The starting design is a 115-residue nanobody (VHH), and its target is a VOC family protein from Alphaproteobacteria. Every structure and every effect on binding described here comes from computation, with nothing measured.

Target sequence: MSTPISEHEPNLEQGPNLEHVNVTVTDPARTAELMNQIFGWKTRWHGPSLQGGYTYHVGTDDSYLALYTPSDPKDVDRNSKQTGNLNHVGVVVADLEAVEAQVKAAGFTPFNHANYKPGRRFYFHDNDNIEFEIVSYS

Starting design: QVQLVESGGALVQPGGSLRLSCAASGFTVSLYYMRWYRQAPGKEREWVAGMISDGSWTSYEDSVKGRFTISRDDARNTVYLQMNSLKPEDTAVYYCNVYAGKSYWGQGTQVTVSS

Structure prediction before any mutation:
């Protein structure tokens, strides 16, 4: 009767799900490679954008970041306190220490380590100053 | 320290060709979106061409499409702009650019297209 979820069809029985967030980046190929290195995420698709520019989709079978660059991306200071701006991206991981090692290997600096039961976490900023919160509930 | 040094600008006749170089240091060009800009006298700096880090996409401003080609030599850590069929309106100072935590610019190289 039902299509298996493992065959990459959306599971709409549980209602609406967050499928992706689109983030403007300076180089989508580089950010996609960093996400592969740090999280093991894969490039789901890449190509020219309908609006002009270029896009990579990087994530898992169920969710992803859409990484978009226009032909002439503008350098603007990221300000997480500005209303409507992306504050951070949260990623749950099984092994916090292993992911932290990959963050350091990618050249980024983990900060704000915290242990709030039920979980532990740290943060980093990527090459475009996008803030990631990495959390483990294990 | 990130530095970009453009070279190769010259006086050329209309219809001529010129190759600009952007020698980079302090970072690896194949890991970044590299761009060329130009600024004509009395005008704002305008984007000309770009190449994303894995080379899967290059893009050009409409007025230079088919005439200009961005490329790079990863062994020399250098980005190029091949300019063919040059027109007087291509006269400008040409800059290369990278964003690596912040935007970095070279000092520019002057291209003058005149008979």
């Amino acid at each position: 009767m039902s299509t298996p979820i493992s065959e990459h069809e959306p599971n709409l029985e549980q209602g609406p799900n967050l499928e992706h967030v689109n983030v403007t980046v300076t180089d989508p190929a580089r950010t996609a490679e960093l996400m592969n290195q740090i999280f093991g995420w894969k490039t789901r698709w890449h190509g020219p954008s309908l609006q002009g520019g270029y896009t990579y989709h990087v994530g898992t079978d169920d969710s992803y970041l859409a990484l978009y660059t226009p032909s002439d991306p503008k350098d603007v200071d990221r300000n997480s306190k500005q209303t409507g701006n992306l504050n951070h991206v949260g990623v749950v991981v099984a092994d916090l220490e292993a992911v932290e090692a990959q963050v350091k290997a990618a050249g980024f600096t983990p900060f704000n380590h915290a242990n709030y039961k039920p979980g532990r976490r740290f943060y980093f900023h990527d090459n475009d100053n996008i803030e990631f919160e990495i959390v483990s509930y294990s | 320290q990130v530095q970009l040094v453009e070279s190769g600008g010259a006086l050329v006749q209309p219809g001529g060709s010129l190759r600009l170089s952007c020698a980079a240091s302090g970072f690896t060009v194949s890991l970044y979106y590299m761009r060329w800009y130009r600024q004509a006298p009395g005008k704002e700096r305008e984007w000309v061409a770009g190449m994303i880090s894995d080379g899967s996409w290059t893009s050009y401003e409409d007025s230079v499409k088919g005439r200009f080609t961005i490329s790079r030599d990863d062994a020399r850590n250098t980005v190029y702009l091949q300019m063919n069929s040059l027109k007087p309106e291509d006269t400008a100072v040409y800059y290369c650019n990278v964003y690596a935590g912040k935007s970095y610019w070279g000092q520019g190289t002057q291209v003058t297209v005149s008979s």

Residues are numbered sequentially along each chain, without an antibody numbering scheme. In the binder's CDR1, Y33 lies against target T26, D27 and P73, while R35 hydrogen-bonds to the P73 backbone. Framework residues Y37 and W47 meet the target loop at S71 and D72. In CDR2, S53 hydrogen-bonds to target D27 and R30, and I52, D54 and W57 cover a patch around target Y54. From CDR3, Y99 and S103 reach target D75.

Each trial mutates the baseline, the best design so far, beginning with this one.

## Trial 1: position 57

Is W to L at position 57 predicted to improve on the baseline? No, it is a large step backward. The CDR2 tryptophan rests on target G53, Y54 and S71. The leucine variant has no reliable pose, so its contacts are unknown, but a smaller side chain plausibly cannot cover this surface. The baseline stands.

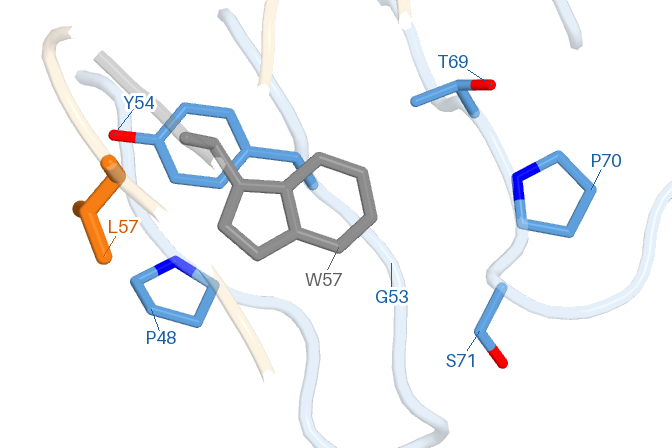
W to L at position 57 near target G53, Y54 and S71, with the old side chain in gray, the new one in orange and target residues in blue. Here and below, any dashes link polar atoms that lie close in one sampled model; the discussion ignores those that don't recur across predictions.

## Trial 2: position 99

If Y to I at position 99 were the only change, would predicted binding stay the same? No, it would increase. In CDR3, tyrosine lies against target T26 and D75, whereas isoleucine touches T26 and P73. The binder's L31 also gains contact with target R30, Y33 with S71, and the S103 backbone with D75. A compact hydrophobic residue may let the loops settle closer. The mutation joins the baseline.

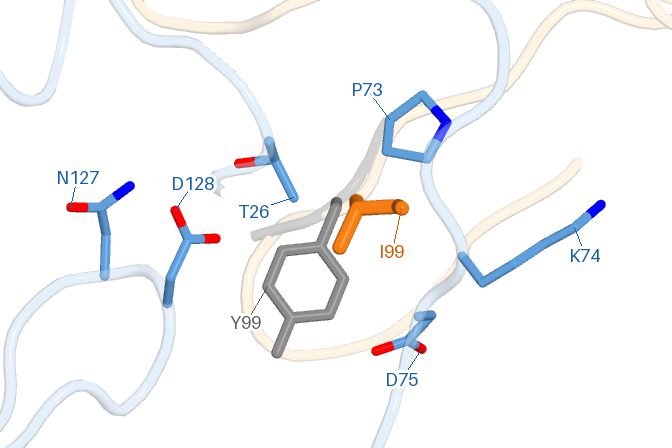
Y to I at position 99, with target T26, P73 and D75.

## Trial 3: positions 31, 32 and 33

What do L to S at position 31, Y to W at position 32 and Y to R at position 33 together do to predicted affinity? They raise it. In CDR1, S31 replaces leucine's packing on target R30 with a backbone hydrogen bond. W32 lies against target R30 and N127, where tyrosine only grazed D27. R33 keeps tyrosine's hydrogen bonds to target D27 and S71, and adds bonds to T69 and the backbones of T26 and P70.

The binder's R35, Y37 and W47 lose some contact with the target's S71 to P73 stretch. This trial cannot divide the credit among the mutations, and all three carry forward.

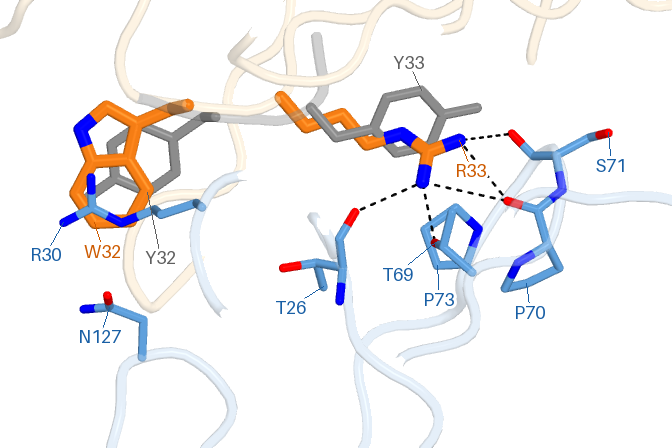
Y to W at position 32 and Y to R at position 33, with target T26, R30, T69, P70, S71 and N127.

## Trial 4: position 53

Is S to A at position 53 expected to enhance or reduce affinity? It is expected to reduce it. Alanine keeps the CDR2 backbone's bond to target D27, but lacks the hydroxyl that bonds to D27 and the R30 backbone. The binder's S31 also loses its bond to R30. The hydroxyl appears to tie this region together, and S53 stays.

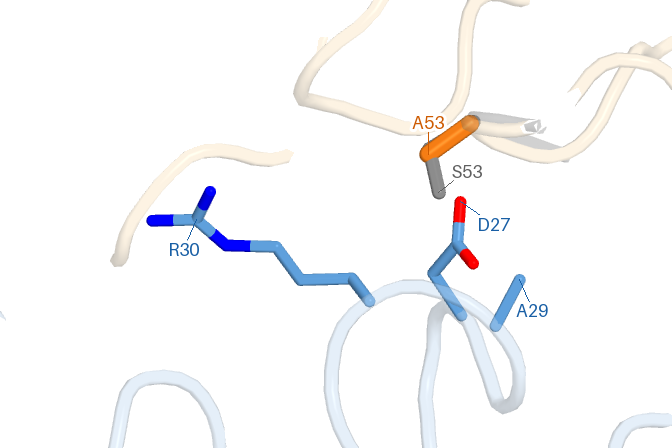
S to A at position 53, with target D27, A29 and R30.

## Trial 5: position 53

Would S to E at position 53 be a predicted improvement? No, it is a major setback, and the variant cannot be placed on the target with confidence. Glutamate probably crowds the space that serine occupies and brings a negative charge close to target D27. The baseline is unchanged.

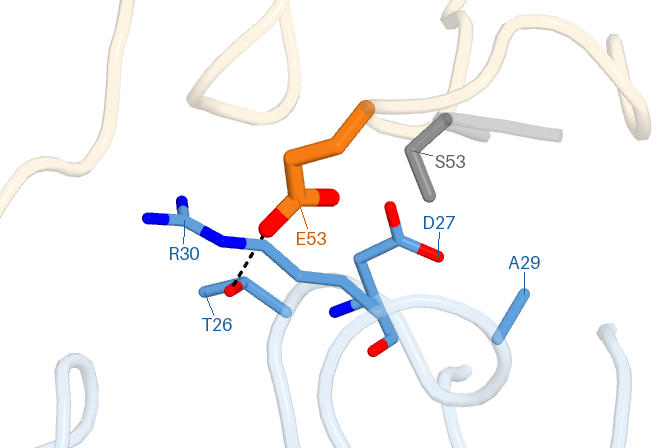
S to E at position 53, with target T26, D27, A29 and R30.

## Trial 6: position 32

With W to Q at position 32 as the only difference, would modelled binding hold steady? No, it would decrease. Glutamine hydrogen-bonds to target R30 but gives up tryptophan's packing on R30 and N127, and the binder's I52 loses contact with target P28. A broad aromatic face seems to suit the arginine better than a polar partner does. W32 stays.

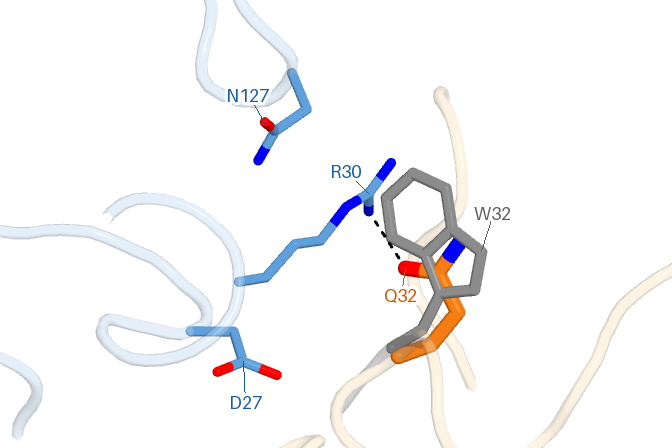
W to Q at position 32, with target D27, R30 and N127.

## Trial 7: position 33

What does R to Y at position 33 do to computed affinity? It lowers it. Restoring tyrosine recovers the earlier contacts of the binder's R35, Y37 and W47, but forfeits hydrogen bonds to target T26, T69 and P70. This isolates a benefit of arginine, probably because its guanidinium group can donate to several oxygens at once. R33 remains.

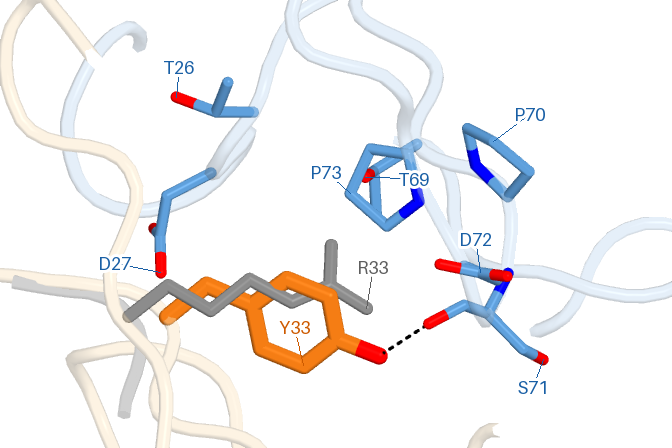
R to Y at position 33, with target T26, D27, T69, P70 and S71.

## Trial 8: position 54

Should D to S at position 54 enhance or reduce predicted affinity? Neither, as the result is about level. The CDR2 aspartate touches target A29 and hydrogen-bonds to target Y56, while serine hardly reaches either. The binder's S56 also loses its bond to that tyrosine, so these contacts apparently contribute little. The baseline keeps D54.

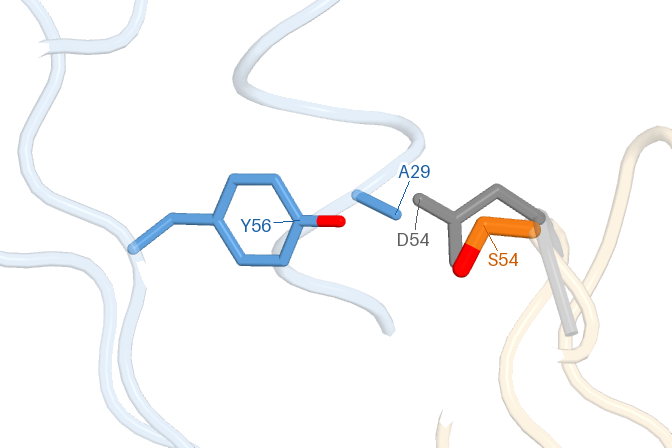
D to S at position 54, with target A29 and Y56.

## Trial 9: position 52

Does I to W at position 52 beat the baseline in prediction? No, it falls far behind. Isoleucine in CDR2 fits against target P28 and Y54. With tryptophan no trustworthy pose emerges, which suggests that the space is too tight for its rings. I52 stays.

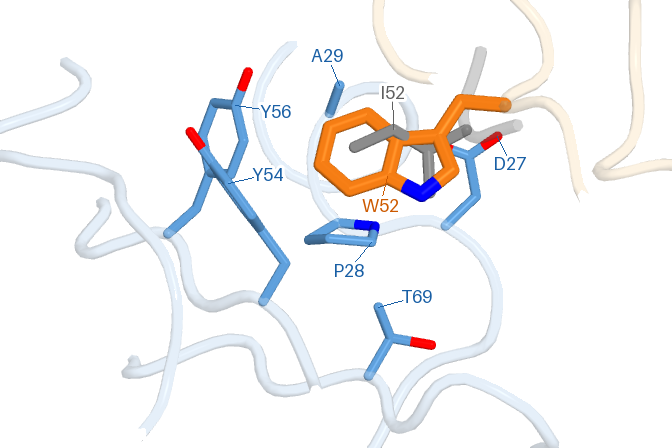
I to W at position 52, with target D27, P28 and Y54.

## Trial 10: position 103

If only S to H at position 103 were introduced, would predicted binding remain the same? Yes, roughly. In the current baseline this CDR3 serine only brushes target D75, whereas histidine lies against it and forms a hydrogen bond. The added contact brings no evident gain, and S103 is retained.

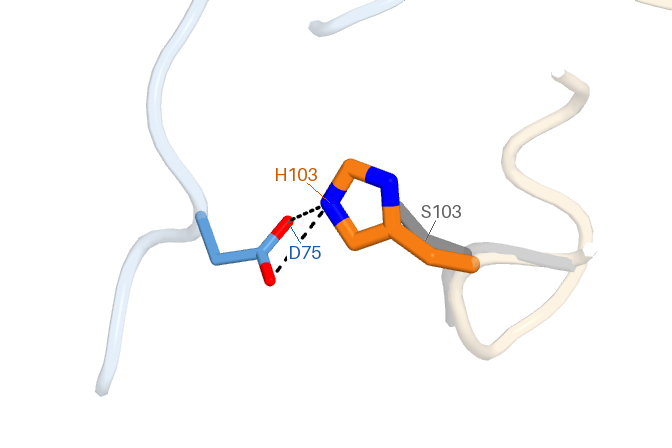
S to H at position 103, with target D75.

## Trial 11: position 59

How does S to V at position 59 affect modelled affinity? It raises it. Both residues sit against target S71 from CDR2, and the binder's W57 loses its own contact with S71. The contacts do not explain the gain, though valine may fill the space better or steady the binder's strand. V59 enters the baseline.

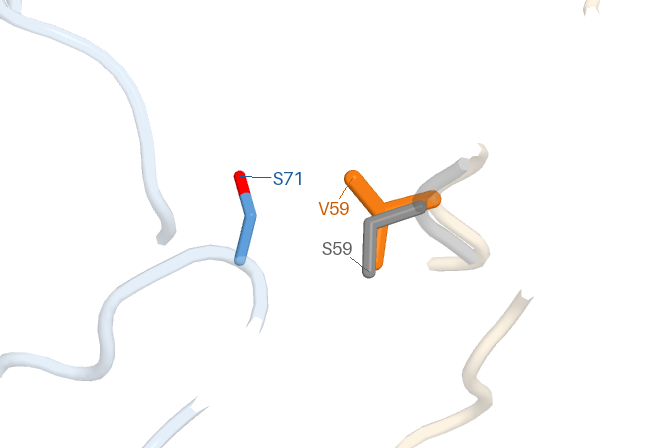
S to V at position 59, with target S71.

## Trial 12: position 57

On this baseline, is W to L at position 57 expected to enhance or reduce affinity? It is expected to reduce it sharply. Leucine still touches target G53 and Y54 but misses T69, which tryptophan reaches. The binder's I52 also loses target Y54, and its S56 trades a bond to target Y56 for packing on Y54. As in trial 1, the large ring seems hard to replace, and W57 stays.

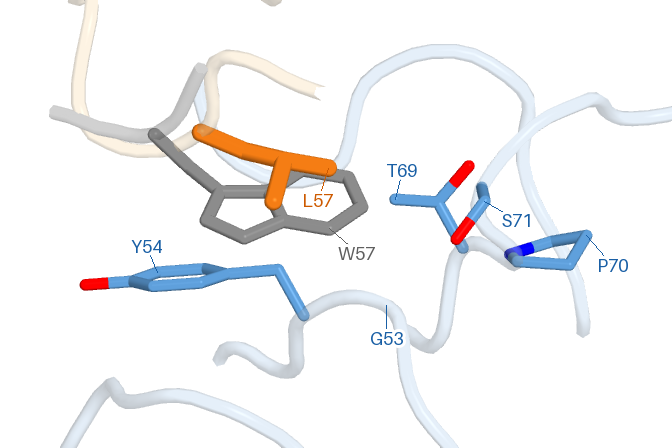
W to L at position 57, with target G53, Y54 and T69.

## Trial 13: positions 33, 59 and 103

Are R to Y at position 33, V to S at position 59 and S to T at position 103 together a predicted improvement? No, they are a long step backward. Y33 again lacks the bonds to target T26, T69 and P70, and S59 scarcely meets target S71. T103 hydrogen-bonds to target D75, as serine now does. Trials 7 and 11 suggest that the first two mutations both cost something, while threonine's share is unknown. None is kept.

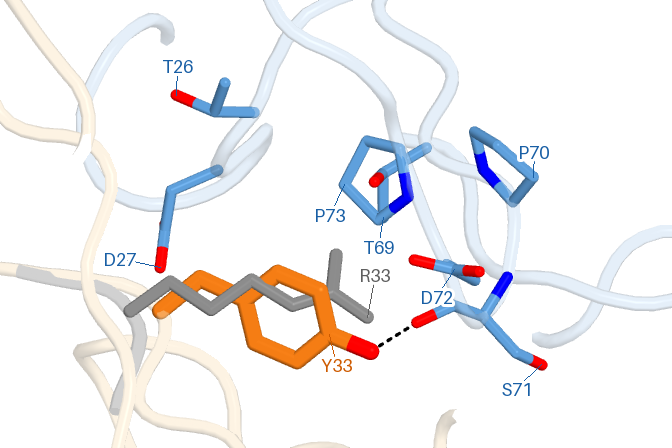
R to Y at position 33, with target T26, T69, P70, S71 and P73.

## Trial 14: positions 31, 59 and 99

With S to R at position 31, V to S at position 59 and I to Y at position 99, would computed binding stay the same? No, it would decrease. R31 keeps the backbone bond to target R30 but brings two positive charges together, and S59 again has little contact with target S71. Y99 extends beyond target T26 to D75 and V76, while the binder's R35 shifts its salt bridge from target D72 to D75.

The two reversions undo earlier gains, so charge repulsion cannot be singled out as the cause. The baseline holds.

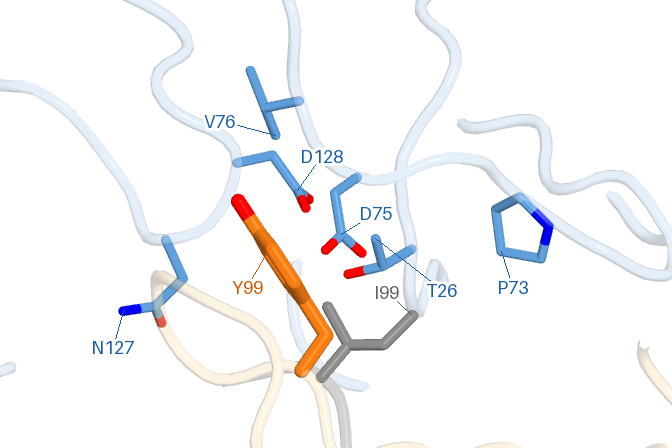
I to Y at position 99, with target T26, D75 and V76.

## Trial 15: position 31

What does S to G at position 31 do to predicted affinity? It leaves it about unchanged. The hydrogen bond to target R30 comes from the binder's backbone, so glycine makes it too. The serine side chain appears dispensable, but with no gain the baseline keeps S31.

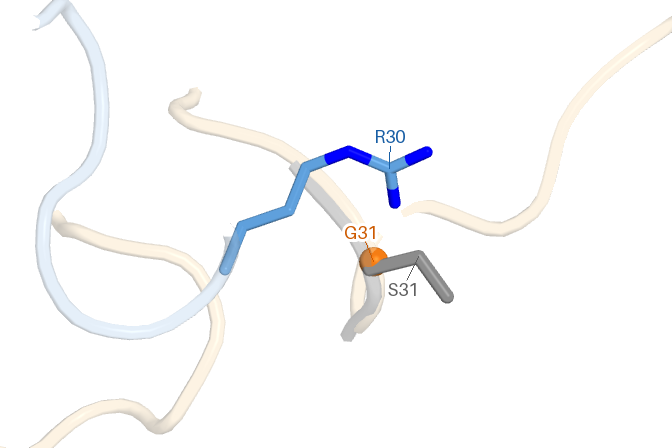
S to G at position 31, with target R30.

## Trial 16: position 53

Is S to K at position 53 expected to strengthen or weaken binding? It is expected to weaken it greatly. Lysine stretches along target D27, A29 and R30 to form a salt bridge with E33, but loses serine's side-chain hydrogen bonds. The binder's D54 and S56 also lose contacts with the target. Together with the alanine and glutamate results, this points to a site that favors a small hydroxyl residue over a long one of either charge. S53 stays.

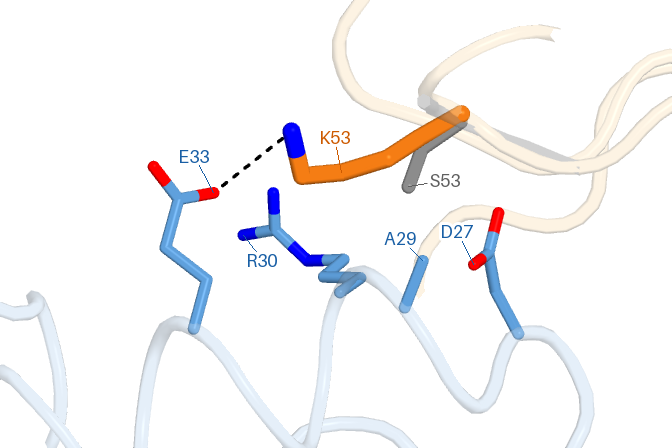
S to K at position 53, with target D27, A29, R30 and E33.

## The final design

The best design is the baseline set in trial 11, carrying S31, W32, R33, V59 and I99 as its changes. It is predicted to bind far better than the starting design, and its interface is modelled with confidence.

Final sequence: QVQLVESGGALVQPGGSLRLSCAASGFTVSSWRMRWYRQAPGKEREWVAGMISDGSWTVYEDSVKGRFTISRDDARNTVYLQMNSLKPEDTAVYYCNVIAGKSYWGQGTQVTVSS

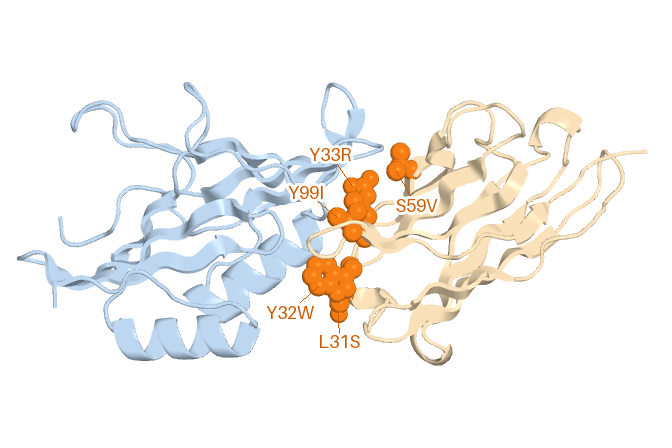
The whole final complex, with the target in pale blue, the binder in pale orange and the side chains that differ from the start as orange spheres.

## What this target wants

The predictions favor an interface carried by CDR1 and CDR2. It needs arginine at binder position 33 to hydrogen-bond with target T26 and T69 to S71, and serine at 53 to engage target D27 and R30. Tryptophan is preferred at 32, against target R30 and N127, and at 57, across target G53, Y54 and T69. Compact branched hydrophobic residues suit the remaining key sites: isoleucine at 52 and 99, and valine at 59.

Positions 31, 54 and 103 look more forgiving, each tolerating the substitution tried alone. The binder's R35, Y37 and W47 contact the target around D72, but their importance is untested.

The predictions argue against extra bulk at 52, long charged residues or loss of the hydroxyl at 53, shrinking either tryptophan at 32 or 57, and tyrosine at 33 or 99. A new hydrogen bond or salt bridge does not appear to make up for losing a side chain that already fits.